Nanobody edits against a Methylocystis cold-shock protein

Target, a cold-shock protein from an unclassified Methylocystis: MQLGTIKYYSPERGFGFVRPDSGGASVFFHSDVLQHARIEGVTPGLKVYFETAADLRRGTEWVEKVKPGGAPIASKGTTP

Starting nanobody, numbered sequentially along the chain: QVQLVESGGRLVQTGGSLRLSCAASGDTSDVINIGWFRQAPGKEREFVAAIFLIIGDTYYADSVAGRFTISRDNAKNTVALQMNSLKPEDTAIYYCAAALASDPRLEYTYWGQGTQVTVSS

Computed backbone of the complex, before any changes:
Amino acid sequence: MQLGTIKYYSPERGFGFVRPDSGGASVFFHSDVLQHARIEGVTPGLKVYFETAADLRRGTEWVEKVKPGGAPIASKGTTP
Amino acid sequence: QVQLVESGGRLVQTGGSLRLSCAASGDTSDVINIGWFRQAPGKEREFVAAIFLIIGDTYYADSVAGRFTISRDNAKNTVALQMNSLKPEDTAIYYCAAALASDPRLEYTYWGQGTQVTVSS
């Protein structure tokens, strides 16, 4: 997963965009990925970890999974 | 219930320029992405360029990057494809297509009928 920052989110319209912190273009997400991850209170500036999927024939990319973007516990190197 | 109509396709010489337009009508409130695709005879349809309508981000296939520019004219509810430095390999039928924000995978649900672009050597 890569770290990103929420650029836009509309709960009324059910979608948003996350920008990779590494740079590059924002990636579209449907609100379903937030619901699956049980992330609430999404506003621009929120940090999330995310994975993308792509369809190379149509040149599209979208967020497939997200996780809360709390600071990683790098000193342990442990995954849950 | 989105209708897309392309216009502007014609015969041009190598090195020339051409501007295509995609007009969207009907219930466009859920449209989030307009893409351009092209298909040459005997080849698979390929992605050319796309724009996200709220944030304005644009995306290009490597084969057209630096030569083509996609843009939106909010006043006209149209999306344009400016094609510069045209090559014979750009010869194709060009289609615009729309993806809805309600689709988590951004499948292009609505397609225009296409406009022919021919680039002579």

All structures and changes in binding were computed predictions, and none was measured at the bench.

1. P104Y replaced a proline in the binder's CDR3 that lay against target H30. The mutant ranked lower than the starting design and was set aside. The tyrosine still met H30 and also reached target W62, so the contacts alone did not explain the drop. Proline restricts the backbone, and its effect on the shape of the loop may have been worth more than the added aromatic contact.

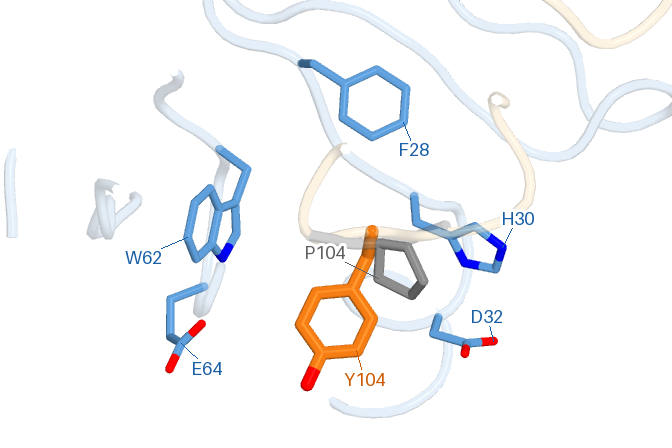
P104Y, with the old side chain in gray, the new one in orange, and target F28, H30, D32, W62 and E64 in blue. Throughout, dashed lines are the polar contacts of just the one model drawn; the discussion ignores those that don't recur across predictions.

2. Y108R put a positive charge in place of a CDR3 tyrosine that rested on target R58 and T60. Predicted affinity stayed about level, and the edit was not kept. The arginine hydrogen-bonded to the backbone of R58, and binder E107 gained a salt bridge with that residue. However, R58 lost its packing against binder F47 and its backbone hydrogen bonds from binder R105 and L106. The gains and losses seemed to cancel.

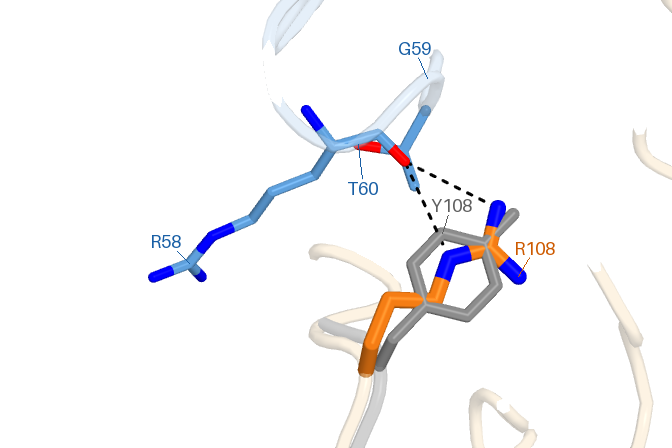
Y108R beside target R58, G59 and T60.

3. R105F changed a CDR3 arginine that leaned on target W62 and hydrogen-bonded through its backbone to target R58. The edit was predicted to destabilize the complex. Phenylalanine preserved both interactions, leaving no lost contact to blame. A rigid, neutral ring may have suited this site less well than a flexible, positively charged chain.

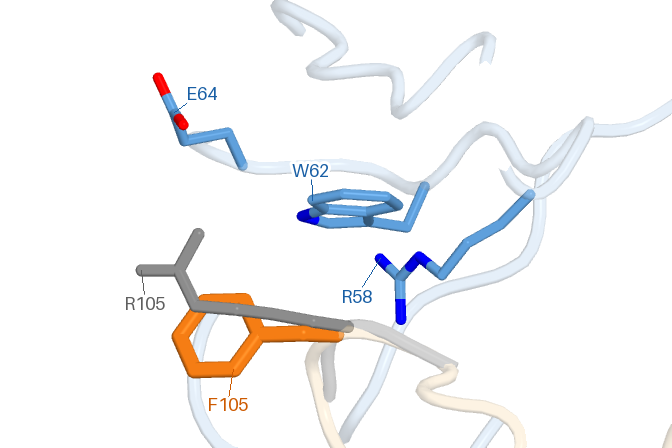
R105F with target R58, W62 and E64.

4. S102M lengthened a CDR3 serine that only grazed target H30. This was expected to hurt binding, and serine stayed. Methionine engaged H30 no better, while binder I32 lost contact with target F17 and binder Y108 with target R58. The larger hydrophobic side chain apparently found nowhere to bury itself and disturbed packing elsewhere.

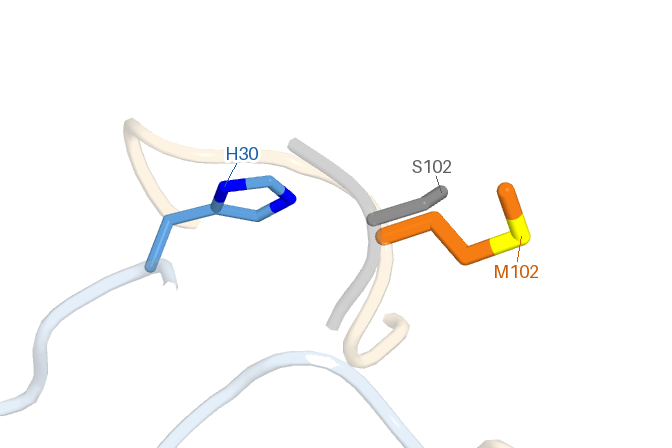
S102M near target H30.

5. R105K exchanged the CDR3 arginine that touched target W62 and R58 for another basic residue. The mutant ranked about even with the starting design, which remained the best design so far. Lysine kept the packing on W62 and the backbone hydrogen bond to R58. Since phenylalanine had kept them too and fared worse, the useful feature was probably the charge or flexibility that lysine shares with arginine. A long cationic side chain is a common partner for a tryptophan ring.

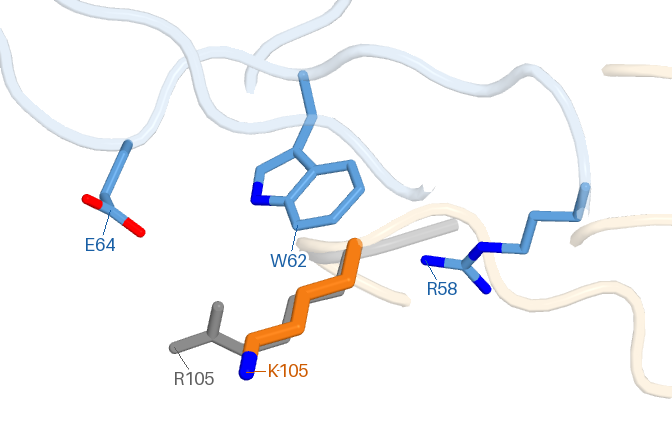
R105K alongside target R58, W62 and E64.

6. P104V substituted a branched hydrophobic residue of similar size for the CDR3 proline on target H30. Predicted affinity fell. The complex could not be modelled with confidence, so no contacts were assigned to the valine. The result was consistent with a need for proline's backbone constraint, which similar bulk would not supply.

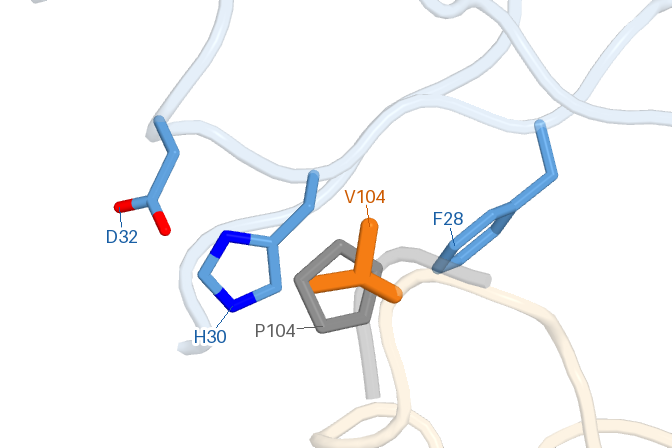
P104V with target F28, H30 and D32.

7. A101T added a hydroxyl and a methyl group to the CDR3 alanine that sat against target F15. The edit was predicted to be roughly neutral and was not carried forward. Threonine met F15 as alanine had and found no new partner. The site seemed to have room for a slightly larger side chain but no particular use for a hydroxyl.

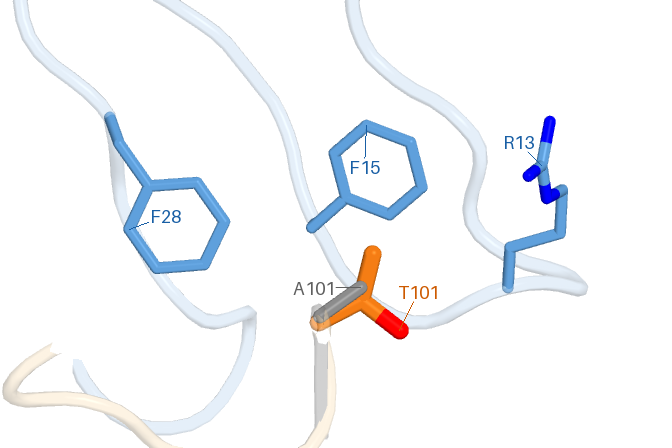
A101T near target R13, F15 and F28.

8. S29N altered a CDR1 serine whose backbone hydrogen-bonded to target R13. The ranking hardly moved, so serine was retained. Asparagine made the same bond. Because the interaction ran through the binder's main chain, trading one small polar side chain for another probably had little bearing on it.

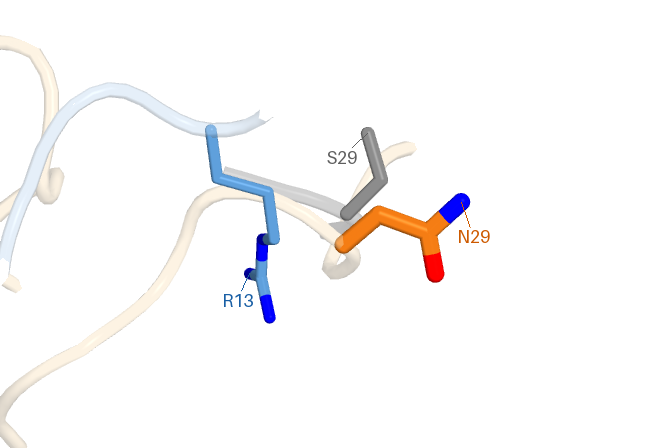
S29N with target R13.

9. L106I moved the branch point of a CDR3 leucine that contacted target F28 and made a backbone hydrogen bond to target R58. The mutant ranked lower. Isoleucine still touched F28 and added target T60, but the hydrogen bond disappeared, as did the packing of binder Y108 against R58. Branching next to the main chain may have shifted this stretch of CDR3 and loosened its fit around R58.

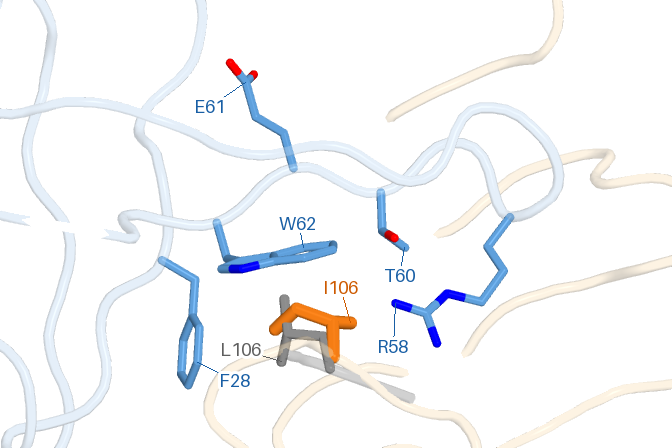
L106I among target F28, R58, T60, E61 and W62.

10. I55K introduced a charge at a CDR2 isoleucine that lay on target F17. Predicted affinity fell sharply. No reliable arrangement of the two proteins emerged, so the explanation rested on the original contact. Isoleucine offered the aromatic ring a compact nonpolar surface, whereas lysine probably gave up that fit and brought in a charged group that is costly to shield from water.

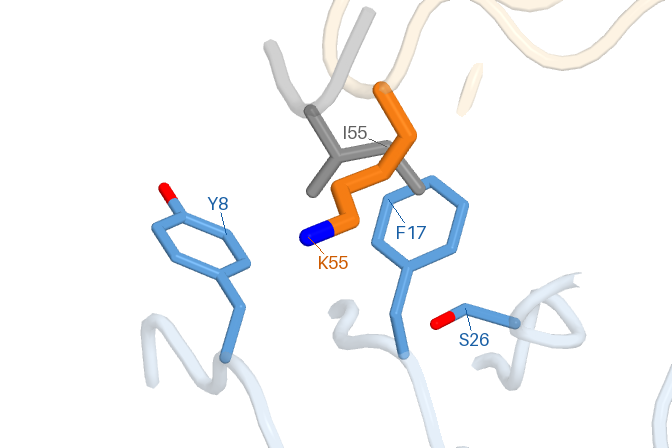
I55K with target Y8, F17 and S26.

11. S29T added a methyl group to the CDR1 serine whose main chain bonded to target R13. It was expected neither to help nor to hurt appreciably, and it was not adopted. The bond to R13 persisted, and binder D57 picked up a hydrogen bond to target S26 without evident benefit. Together with S29N, this suggested that small polar residues were interchangeable here.

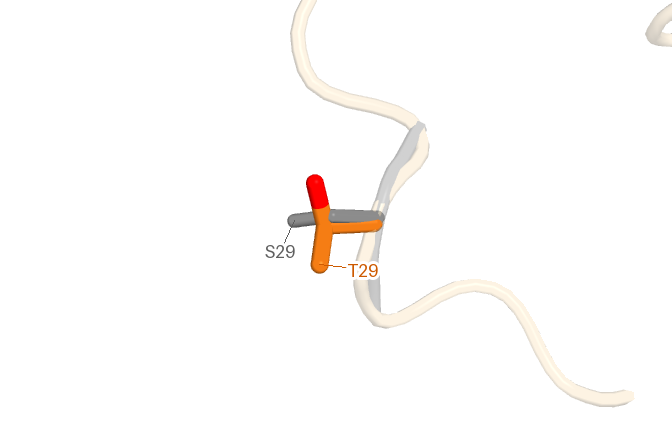
S29T, with no target residue close enough to be drawn.

12. R105W placed a large aromatic group where the CDR3 arginine had met target W62 and, through its backbone, target R58. The mutant ranked below the best design so far. Its modelled placement was too uncertain for contacts to be read. Both aromatic replacements had now lost ground while lysine had held level, which supported a preference for a flexible, positive side chain.

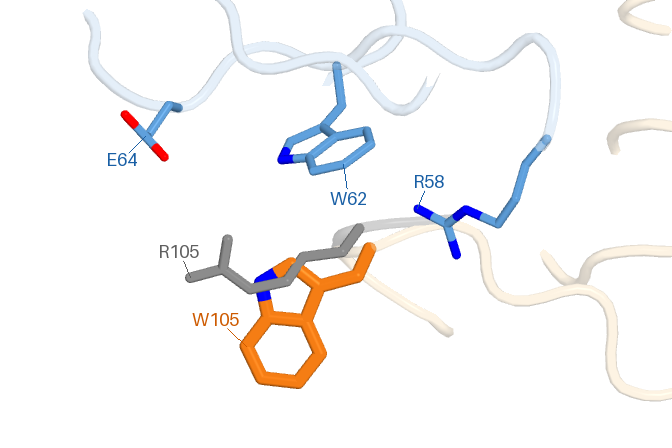
R105W near target R58, W62 and E64.

13. P104H swapped the CDR3 proline against target H30 for a polar ring. The complex was predicted to be less stable, even though histidine packed against target H30 and D32 and hydrogen-bonded to both. Tyrosine, valine and histidine differ widely in size and polarity, yet all fell short. The simplest inference was that proline held the loop in a useful shape and that extra contacts did not repay its loss.

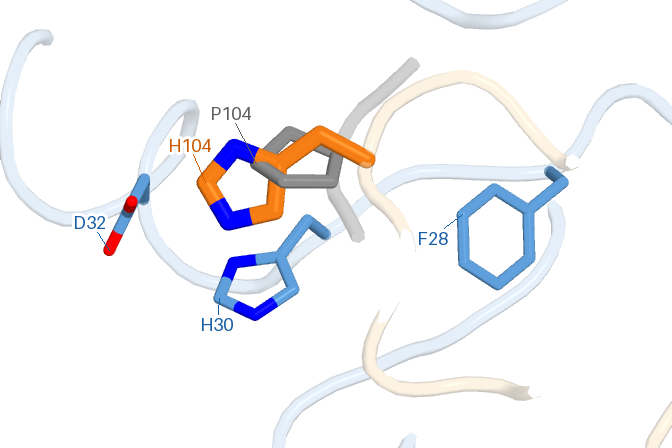
P104H beside target F28, H30 and D32.

14. A101P replaced the CDR3 alanine on target F15 with proline. The edit was predicted to stabilize the complex, and this mutant became the best design so far. Proline remained against F15, and binder D57 gained a hydrogen bond to target S26. Binder I32 lost its contact with target F17, and binder F47 and Y108 lost theirs with target R58. These changes did not readily explain the gain, especially as the same D57 bond had appeared with the neutral S29T. Proline more likely stiffened CDR3 while presenting a compact ring to F15.

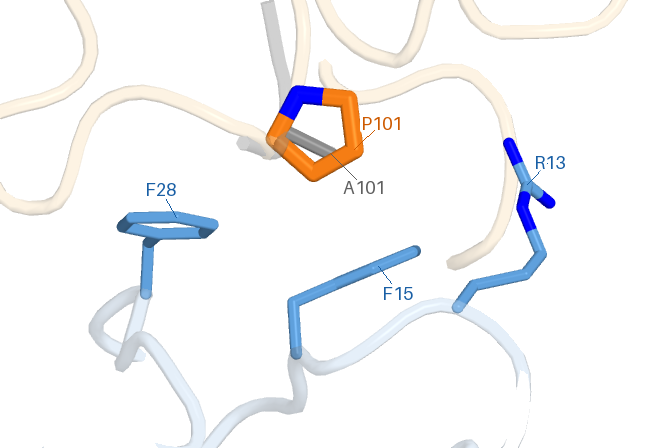
A101P with target R13, F15 and F28.

15. P101G, made on the A101P design, removed the CDR3 side chain that met target F15. Predicted affinity fell, and proline was kept. Glycine only brushed target G14, F15, F28 and H30. It probably paid twice, by leaving F15 poorly covered and by making the loop more flexible.

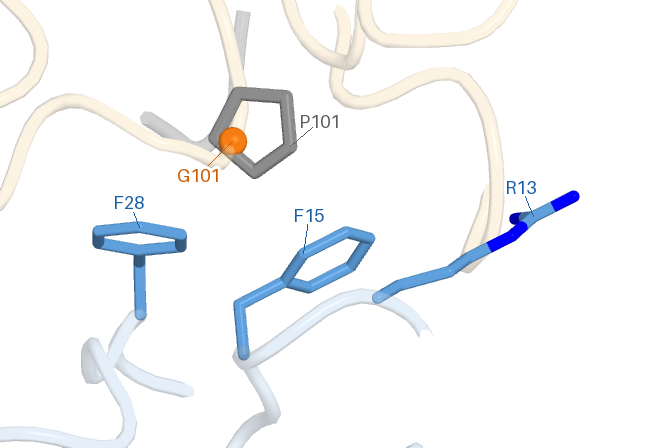
P101G near target R13, F15 and F28.

16. P101L put a larger hydrophobic residue in place of the same proline on target F15. It ranked lower than the best design so far. Leucine touched target R13 as well as F15, binder I32 regained target F17, and binder F47 and E107 packed against target R58. The broader contact did not account for the outcome. With both a smaller and a larger residue falling behind, proline's compactness and rigidity remained the likeliest source of its advantage.

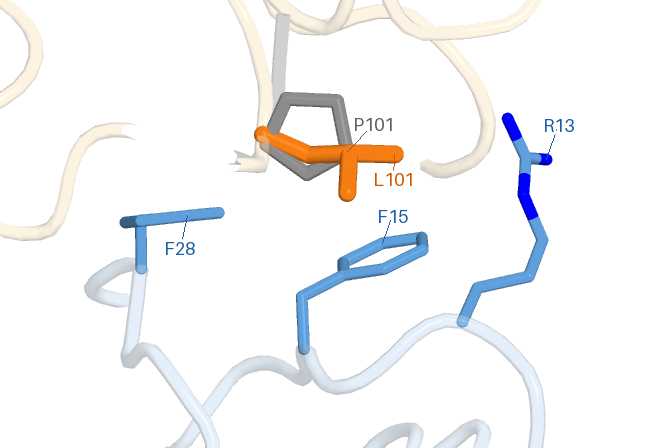
P101L alongside target R13, F15 and F28.

17. N33R extended a CDR1 asparagine that had no consistent contact with the target. Predicted affinity rose, and N33R+A101P became the best design so far. The arginine hydrogen-bonded to the backbone of target G59. Binder F47 returned to target R58, while binder Y108 left target T60. Glycine leaves its main chain accessible, and arginine's length probably let it reach a partner that asparagine could not, despite the positive charges on that part of the target.

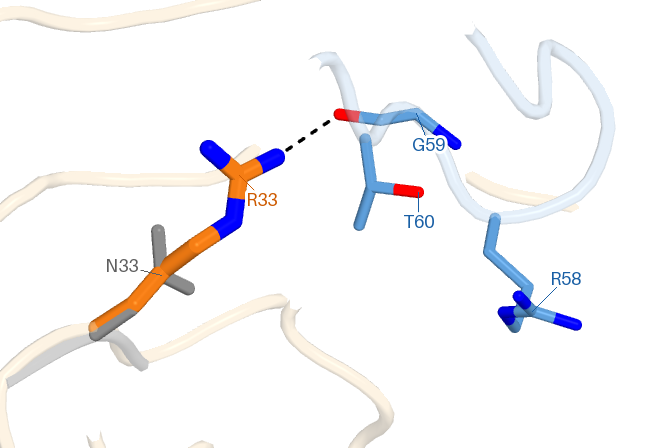
N33R with target R58, G59 and T60.

18. Y59N shortened a CDR2 tyrosine that rested on target A25 and hydrogen-bonded to the backbone of target S26. The mutant ranked higher, and N33R+Y59N+A101P was carried forward. The asparagine had no persistent contact with the target, so the gain had no direct local explanation. In the binder's CDR3, L106 gained packing on target T60, and the backbone hydrogen bond from R105 to target R58, present at the start but since lapsed, returned. Removing the bulky ring may have let the nanobody settle better elsewhere.

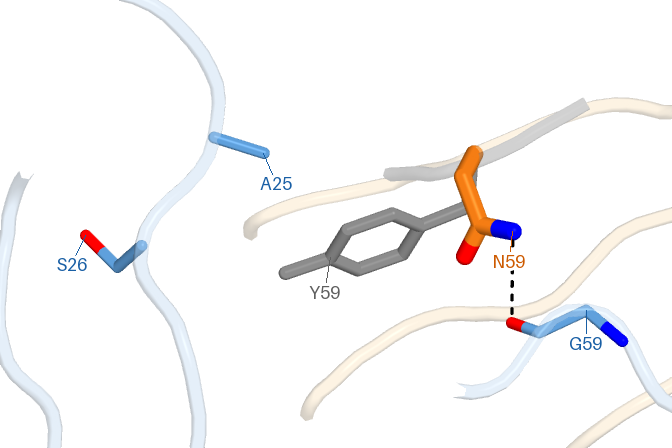
Y59N near target A25, S26 and G59.

19. F52I exchanged a CDR2 phenylalanine that lay against target F17 and F28 for a smaller aliphatic residue. The edit was predicted to destabilize the complex severely and was discarded. Isoleucine kept F17 but no longer reached F28. Hydrogen bonds were also lost from binder D30 to target R13, from binder R33 to target G59, and from binder R105 to target R58. The ring spanning both target phenylalanines probably helped position the whole nanobody, so hydrophobicity alone was no substitute.

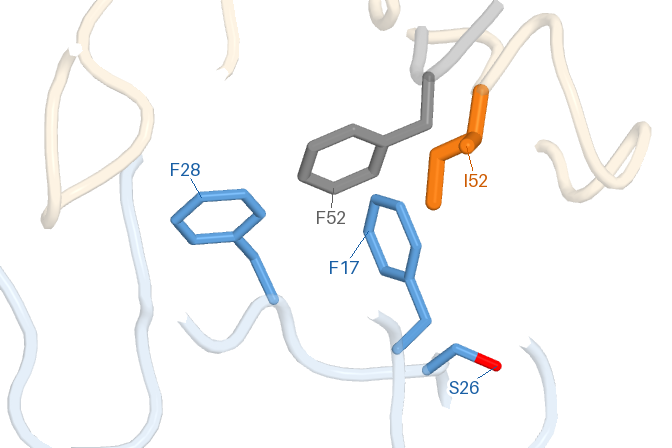
F52I beside target F17, S26 and F28.

The best design overall was N33R+Y59N+A101P, which ranked far higher than the starting nanobody and had a confidently predicted interface.

Final sequence: QVQLVESGGRLVQTGGSLRLSCAASGDTSDVIRIGWFRQAPGKEREFVAAIFLIIGDTNYADSVAGRFTISRDNAKNTVALQMNSLKPEDTAIYYCAAALPSDPRLEYTYWGQGTQVTVSS

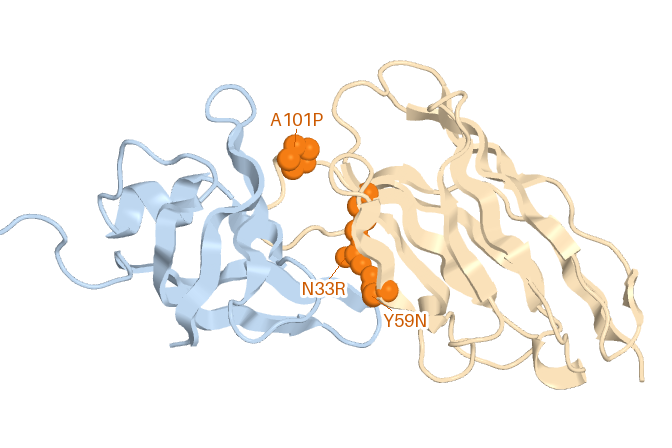
The whole final complex, with the target in pale blue, the binder in pale orange, and side chains that differ from the start as orange spheres.

The predictions favored a binder that covered the aromatic residues on the target's strands with well-fitted nonpolar side chains. In the final model, binder F52 spanned target F17 and F28, and binder I55 met target F17 and K7. Shrinking the first to isoleucine or charging the second with lysine caused the largest predicted losses. Binder I32, I54 and L106 completed the cover over target Y8, F15 and F28, with leucine preferred to isoleucine at 106. In CDR3, the predictions favored proline at 101 against target F15, proline at 104 against target H30, and arginine or lysine at 105 against target W62.

Around this core, the modelled interface paired binder D30 with target R13, binder D57 with target K7, and binder E44 with target R57, while the binder's framework residues F37 and F47 packed against target R58. None of these binder positions was varied. A long hydrogen-bond donor at binder 33, reaching the backbone of target G59, was expected to help, as was asparagine in place of tyrosine at binder 59. Binder position 29 accepted other small polar residues, and 108 tolerated arginine. The predictions argued against replacing either CDR3 proline, placing an aromatic ring at 105 or methionine at 102, and assuming that more contacts would mean a better design.